The target is RNA 2',3'-cyclic phosphodiesterase from Burkholderiales.

Target sequence: MTRLFVALDLPPAVAAGLALLQPSSCAGLRLTRTADLHLTLHFIGEAGVAPMAQALQAVRAPPFSLRLAGLGSFRARDGSHMLWAGVEPNAALLALHEAVGLALAGTGFQPDARRYHPHITLARCKPDLPATVVSAFLAQSAGLDWPELAVTGFALYSSITDSAGAQYRREQWFPLAGAAGKI

Starting minibinder sequence: MSEELRQYALRKFREYLAQMGVTPEEADKRMTAKPSGVKGFVEVEFDDPDTGETITTTIPVDFLLQ

Folding the sequences together gives this model.
């Protein structure tokens, strides 16, 4: 079975801009490749593409706008760090996350019970990041004019491992349709 | 850092955490605010017991310094 996740794409110009915020490489730092930048809705894990894609076709939600906002980090209990770009609070994003989760649950997939923290991962580091690297990353928030994104759909992705390492493939795109009546 | 800036940053972070399902009571117990290394920003932190992660970010306050 293939490892799957559901995510929002980023426009290439937004992804390129986010890549410029990534810190310089240091020991244990892994930068997310520009082509791999995304906003995850759900991580699925090993599953069949066809049954997941079929379930996702039932999702109904209107298009919406989303604004990136802020830079941050997650520090796990094992000391690993993640550096991220955030989003402004957005009820439509959370509603889409819930709708996707319900659709996937119908297949027997069990969504993560932990809180959903919408973010775009820019870099990961193990075992730890120097505090100066984290502080310099966070300081880049000054003066940024964060883009607004039109969210018109979401995608099912697979993670593929080859001789160059892990890469993501879009398996299927799912457009958001207006919930309003006919026009 | 002034108490006004601290309280503003904590209020904005509480709003962000609430969107993620953190109650105001839980947020107030576990969030902190301190000066950022960059003028016009406050650094805020939340130790999330649900995820086991510490969330750190900054809140812009430079428009309050005018």
């Amino acid at each position: 079975m293939t490892r799957l996740f559901v995510a929002l794409d980023l426009p290439p110009a937004v992804a390129a801009g986010l890549a410029l915020l990534q810190p310089s490489s240091c020991a244990g730092l892994r930068l997310t490749r520009t082509a791999d930048l995304h906003l995850t809705l759900h991580f699925i894990g090993e599953a069949g593409v066809a049954p997941m894609a079929q379930a996702l076709q039932a999702v109904r939600a209107p298009p919406f706008s989303l604004r990136l906002a802020g830079l941050g980090s997650f520090r796990a209990r094992d000391g690993s760090h993640m550096l991220w770009a955030g989003v402004e609070p957005n009820a439509a994003l959370l509603a889409l996350h819930e709708a996707v989760g319900l659709a996937l649950a119908g297949t027997g997939f069990q969504p993560d019970a932990r809180r959903y923290h919408p973010h775009i991962t820019l870099a990961r580091c193990k075992p730890d990041l120097p505090a100066t690297v984290v502080s310099a990353f966070l300081a880049q928030s000054a003066g940024l004019d964060w883009p607004e994104l039109a969210v018109t759909g979401f995608a099912l992705y697979s993670s593929i491992t080859d001789s160059a390492g892990a890469q993501y493939r879009r398996e299927q795109w799912f457009p958001l349709a207006g919930a309003a009546g006919k026009i | 850092m002034s108490e006004e800036l601290r309280q503003y940053a904590l209020r904005k972070f509480r709003e962000y955490l609430a969107q993620m399902g953190v109650t105001p009571e839980e947020a107030d117990k576990r969030m902190t605010a301190k000066p950022s290394g960059v003028k016009g920003f406050v650094e805020v932190e939340f130790d999330d017991p649900d995820t086991g992660e510490t969330i750190t970010t900054t809140i812009p306050v430079d428009f309050l310094l005018q």

Every structure and every effect on binding described here is a computational prediction, with nothing measured in the laboratory.

A change is made to the binder: D50Q. The original loop aspartate lies against target R114 and R115, forming a salt bridge with R115 and a hydrogen bond to its backbone. The predicted outcome for binding is essentially no change, so the starting design remains the baseline. Glutamine keeps the backbone bond and trades the salt bridge for a hydrogen bond, while binder T51 meets target R114. A charge here seems dispensable.

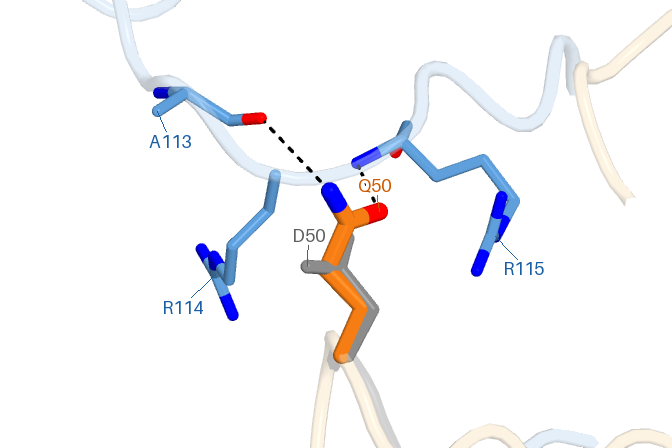
D50Q beside target R114 and R115, with the old side chain in gray, the new one in orange and target residues in blue. Only one of the repeated predictions is pictured each time, with dashes for its possible hydrogen bonds; the description keeps to bonds found in a majority of the models.

In the first helix, M20S replaces a methionine that rests on target H117 and P118. Applied to this binder, it is predicted to be beneficial for binding, and the mutant becomes the baseline. Serine still touches target H117 and now hydrogen bonds to both that residue and the backbone of Y116. Its small hydroxyl probably satisfies polar groups that methionine merely covers.

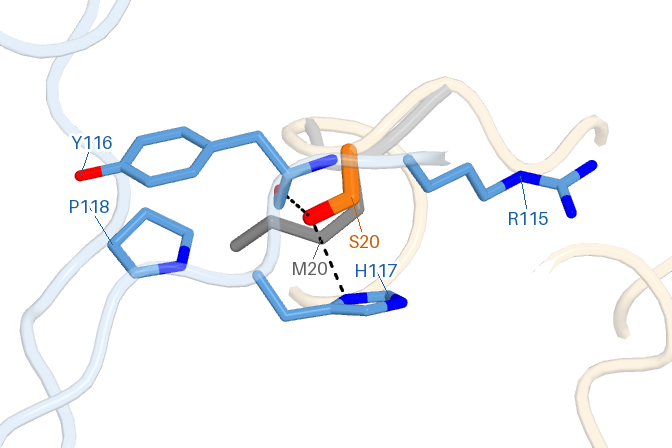
M20S with target Y116, H117 and P118.

Consider T57M, which removes a third-strand threonine that hydrogen bonds to the backbone of target L71. It worsens predicted binding and is dropped. Methionine reaches target W84 but has no hydroxyl, and the new nonpolar contact apparently does not repay the lost bond.

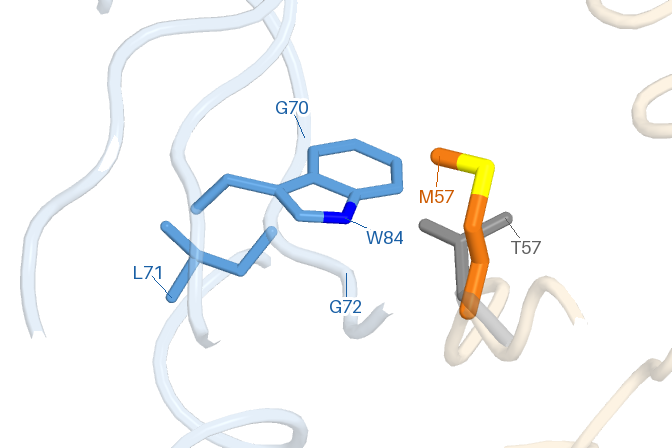
T57M near target L71 and W84.

The next mutant combines E26A, V38S and E45D. In the baseline, binder E26 and E45 form salt bridges with target R115 and R75 respectively, and binder V38 touches target A139. In the model, this looks like a far worse binder and is discarded. Serine keeps the A139 contact, but both bridges disappear. Binder D48 also loses its hydrogen bond to target H117, and binder D50 exchanges its R114 contact and R115 backbone bond for a salt bridge with R115. The accumulated polar losses may explain the decline, though no single change can be blamed.

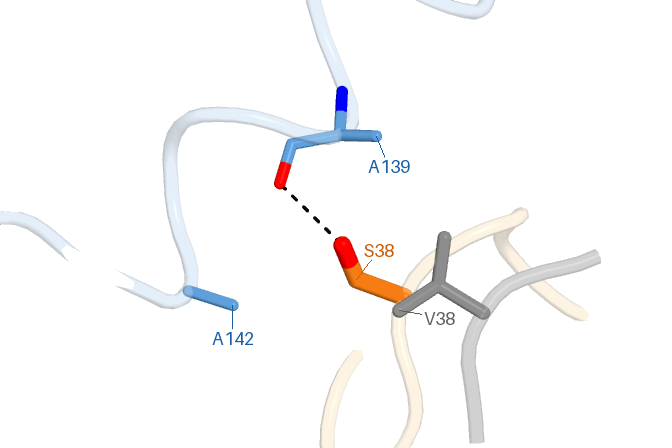
V38S beside target A139 and A142.

Two changes are made together: E26D shortens the glutamate paired with target R115, and T58V removes a hydroxyl bonded to target S141. The computed outcome is about the same, and the baseline stays. Both interactions vanish, but valine meets target L138, while binder S20, G21 and D48 gain contacts with target R115. These gains may offset the losses, so neither original interaction appears indispensable.

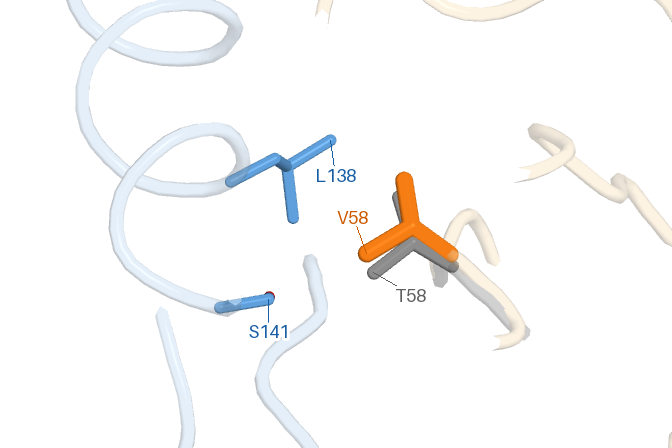
T58V with target L138 and S141.

E53L and T54I alter neighbors in the third strand. Binder E53 leans on target F74, while T54 lies against target R75 and pairs with it backbone to backbone. Together the changes are predicted to benefit binding, and both enter the baseline. Leucine covers target A76 as well as F74, and isoleucine preserves both interactions with R75. Leucine plausibly suits this nonpolar patch better than a charged group, and isoleucine, branched near the backbone like threonine, suits a strand. Their separate contributions are unknown.

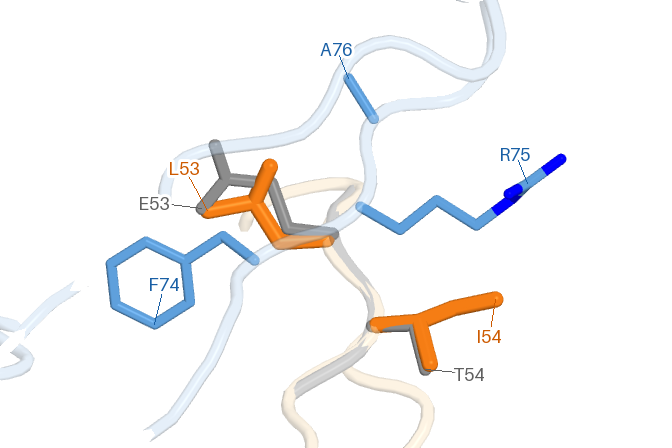
E53L and T54I along target F74, R75 and A76.

Now consider Q19N, S20K and E26H. Binder Q19 touches target P89 and P118, S20 bonds to target Y116 and H117, and E26 pairs with target R115. The combination sharply worsens predicted binding and is set aside. Asparagine retains only P89, lysine touches H117 without serine's hydrogen bonds, and histidine makes no lasting contact. Binder I55 also separates from target W84 and H117. New polar contacts from binder E43 and E45 apparently cannot make up for the disruption around H117.

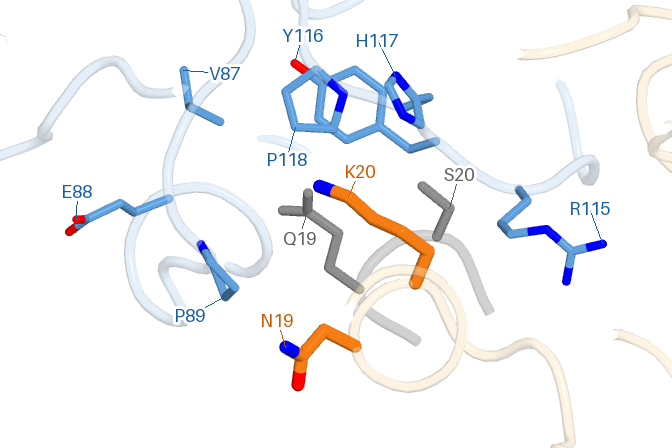
Q19N and S20K near target P89, Y116, H117 and P118.

Another mutant carries G21H, G52F and T58Y. Binder G21 only grazes target R115, G52 skims target R75 through R77, and T58 bonds to target S141. Its modelled binding looks neither better nor worse than the baseline's, and it is not kept. Histidine stays marginal, phenylalanine lies on target R77, and tyrosine swaps the S141 bond for contact with target L138 and A139. Covering more surface does not necessarily bring a predicted gain.

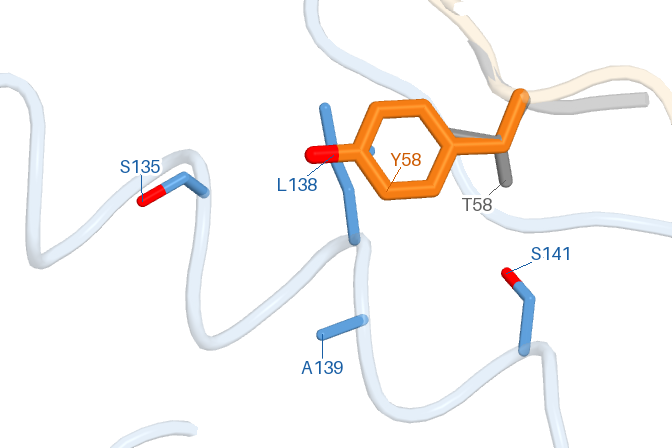
T58Y with target L138, A139 and S141.

The binder next receives E15D, at a helix position that just brushes target P89, and D50S, where aspartate contacts target R114 and R115. The predicted outcome is no real change, leaving the baseline in place. Binder D15 remains peripheral, and serine loses R114 but keeps the hydrogen bond to the R115 backbone. As with glutamine earlier, a neutral polar side chain that maintains this bond seems sufficient.

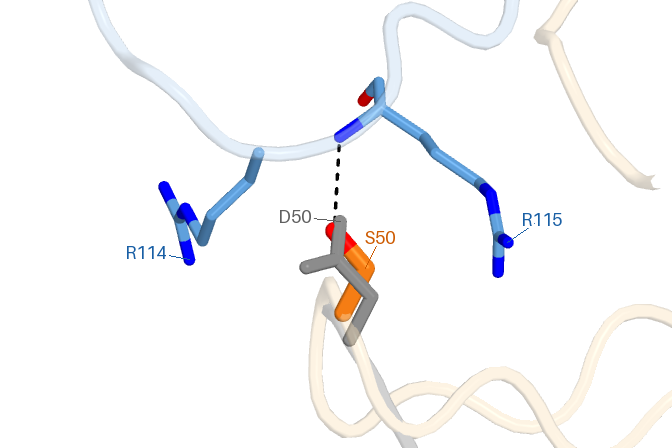
D50S beside target R114 and R115.

S20W, L53E and I54V replace the serine bonded to target Y116 and H117, the leucine over target F74 and A76, and the isoleucine against target R75. This set is predicted to be highly detrimental to binding and is rejected. Tryptophan spreads across target V87, P89, L94, H117 and P118 but makes neither of serine's bonds. Glutamate gives up A76, valine keeps the R75 interactions, and binder D48 loses its bond to target H117. Undoing features of both earlier improvements probably costs more than the large ring recovers.

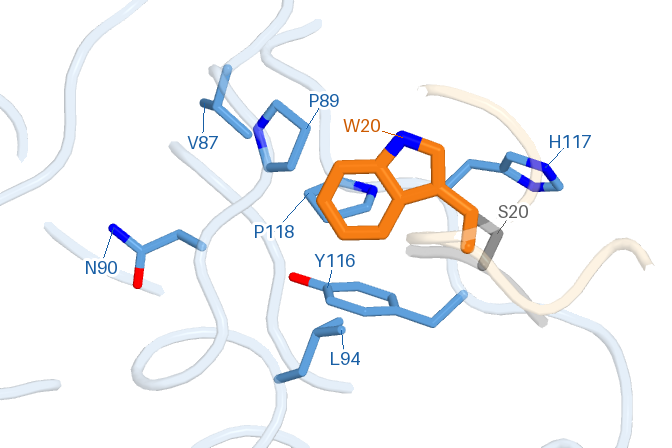
S20W among target V87, P89, L94, H117 and P118.

Take S20E with E26I, again replacing the serine at target Y116 and H117 and the glutamate at target R115. The pair greatly worsens computed binding, so the baseline holds. Binder E20 bonds to H117 and, through its own backbone, to R115, but misses Y116. Isoleucine finds no stable partner, and binder T58 loses its bond to target S141. A charged glutamate cannot donate a hydrogen bond as serine can, which may matter alongside the missing salt bridge.

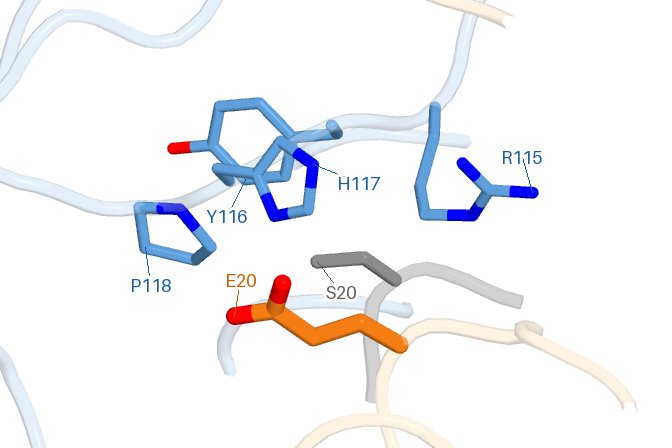
S20E with target R115, Y116 and H117.

The D50N and I55W mutant alters the aspartate beside target R114 and R115 and a third-strand isoleucine nestled against target F74, W84 and H117. It looks like a worse binder in the prediction and is not retained. Asparagine preserves the aspartate's contacts, whereas tryptophan leaves W84 for R115. Target H117 gains a bond with binder Y16 but loses its bond with binder D48 and its close fit against S20. The bulky ring may be rearranging this region, although it is not tested alone.

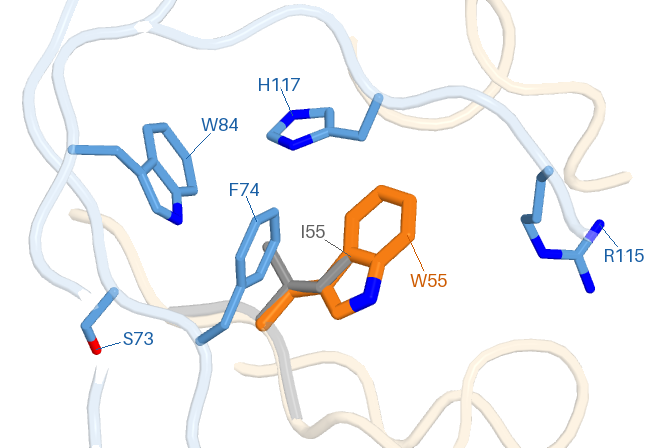
I55W near target F74, W84, R115 and H117.

Three changes are made at once: S20L, I55F and T56N. They affect the serine bonded to target Y116 and H117, the isoleucine against target F74, W84 and H117, and a threonine whose backbone pairs with target S73. The expected outcome is a decline in binding, and the baseline is unchanged. Phenylalanine and asparagine keep their predecessors' partners, while leucine touches target R115 and H117 without hydrogen bonding. Loss of the serine's bonds is a likely contributor, though the larger residue at position 55 could also matter.

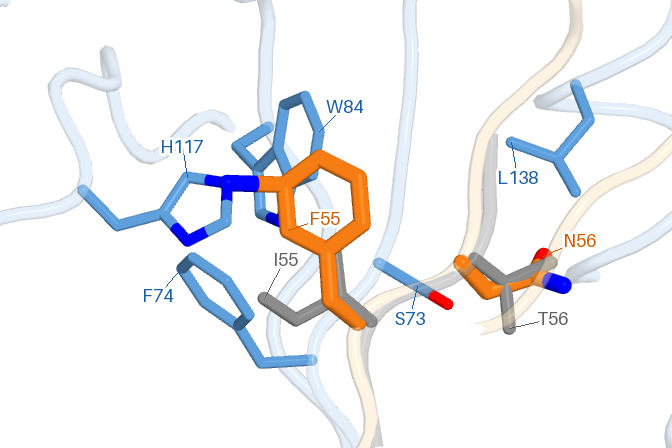
I55F and T56N beside target S73, F74, W84 and H117.

T51F, I54F and I55L replace a loop threonine touching target R115, the isoleucine paired with target R75, and the isoleucine against target F74, W84 and H117. Applied together, they are predicted to be detrimental and are left behind. Binder F51 moves to F74 and H117, while positions 54 and 55 keep their partners. The contacts offer no clear explanation, although both replaced isoleucines are especially good strand formers.

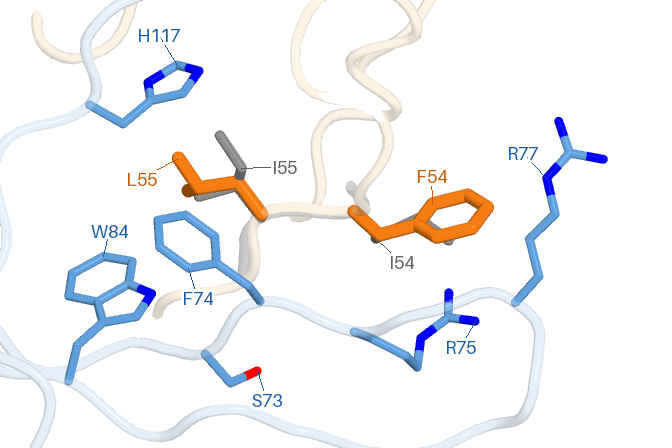
I54F and I55L along target F74, R75, W84 and H117.

Consider Y16L, K29R and F41L. Binder Y16 lightly brushes target W84, V87, P89 and P118, K29 has no persistent target contact, and F41 in the second strand rests on target S141 and A142. The combination improves predicted binding and becomes the baseline. Positions 16 and 29 still make little or no contact, but L41 adds target A139. Binder T58 now touches target L138 and bonds to its backbone, although I55 loses target W84. The smaller L41 may let the binder settle against this target helix, but the other changes could contribute indirectly.

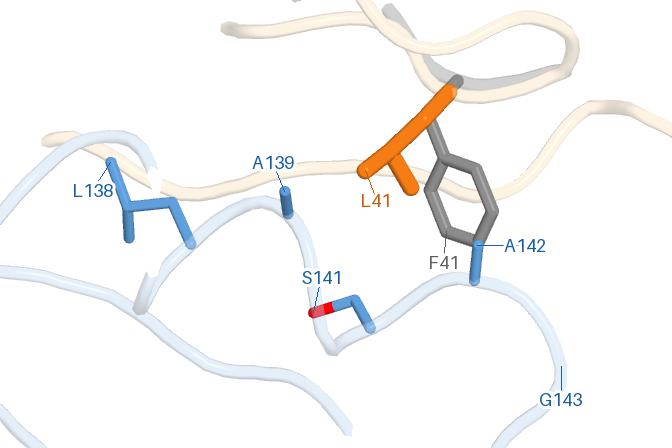
F41L with target L138, A139, S141 and A142.

The I55P mutant replaces the strand isoleucine that now contacts target F74 and H117. It looks like a worse binder than the baseline in the model and is dropped. Proline retains only F74. Losing H117 is a plausible cause, and proline's constrained backbone, which lacks an amide hydrogen, may also disturb the strand.

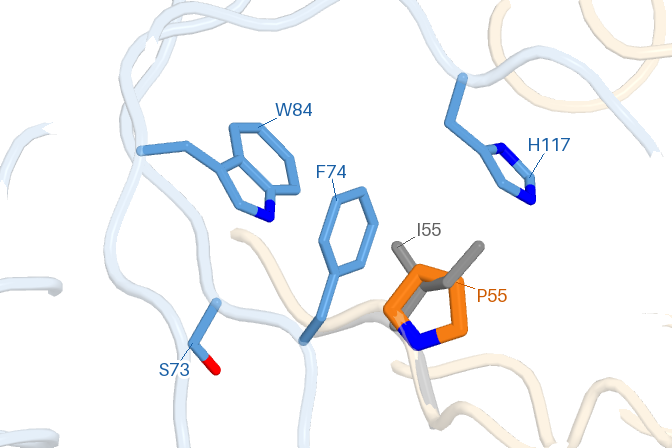
I55P near target F74 and H117.

Two tryptophans are introduced by E26W and E43W. Binder E26 bridges to target R115, while E43 scarcely reaches target L138. The predicted outcome is a decline, and neither change is kept. Binder W43 lies against target S135 and L138, but W26 has no steady partner. Binder S20 and G21 gain contacts with R115, as they do in the mutant containing E26D, so the lost bridge may be only part of the cause.

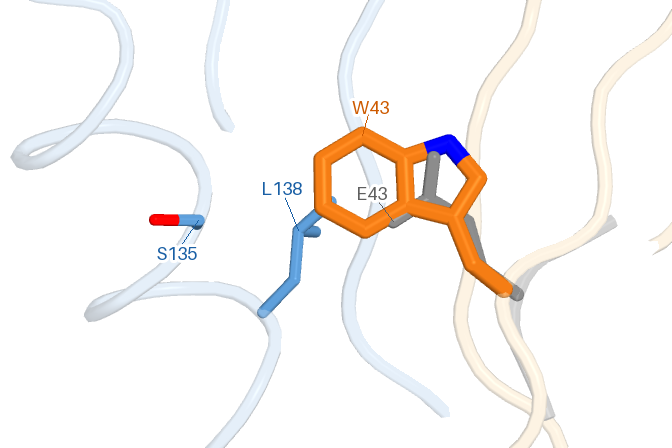
E43W beside target S135 and L138.

T56K replaces the threonine whose backbone pairs with target S73. Applied to this binder, it is predicted to be neutral for binding, and the baseline stands. Lysine keeps the pairing and adds contact with target L138. The position is probably tolerant because its hydrogen bond comes from the main chain.

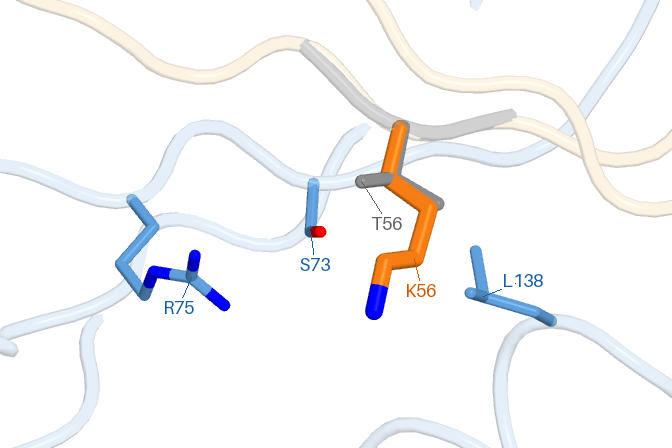
T56K with target S73 and L138.

The best design overall carries Y16L, M20S, K29R, F41L, E53L and T54I. It is predicted to bind far better than the starting design, and its interface is modelled with confidence.

Final sequence: MSEELRQYALRKFRELLAQSGVTPEEADRRMTAKPSGVKGLVEVEFDDPDTGLIITTTIPVDFLLQ

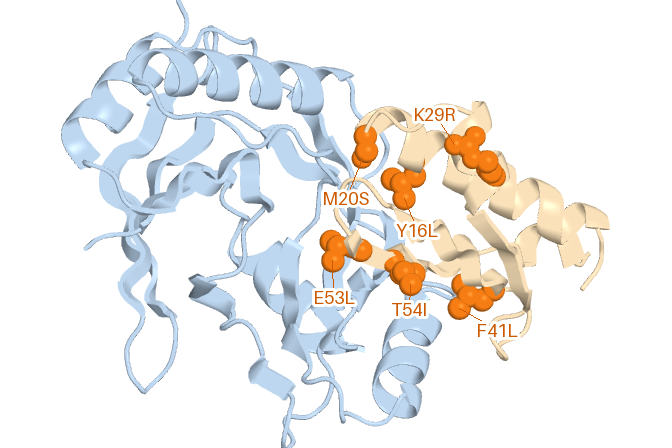
The whole final complex, with the target in pale blue, the binder in pale orange and side chains that differ from the start as orange spheres.

For this target, the predictions favor a binder strand that pairs with target R75 and S73 through the backbones of positions 54 and 56. Along it, they favor leucine at 53 over target F74 and A76 together with isoleucine at 54, isoleucine at 55 against target F74 and H117, and threonine at 57 to reach the backbone of target L71. Against the target helix spanning L138 to A142, the preferred arrangement uses binder V38, L41 and T58, with the leucine supported only as part of a combined change.

Around target R115 to H117, the predictions favor polar partners: a small hydroxyl at binder position 20, acids at 26 and 48, and a hydrogen-bonding side chain at 50, which need not be charged. Positions 56 and 58 tolerate some variety. The predictions disfavor proline at 55 and methionine at 57. With less certainty, because the changes come in groups, they also disfavor larger residues at 20, aromatic rings at 55 and removal of the acid at 26.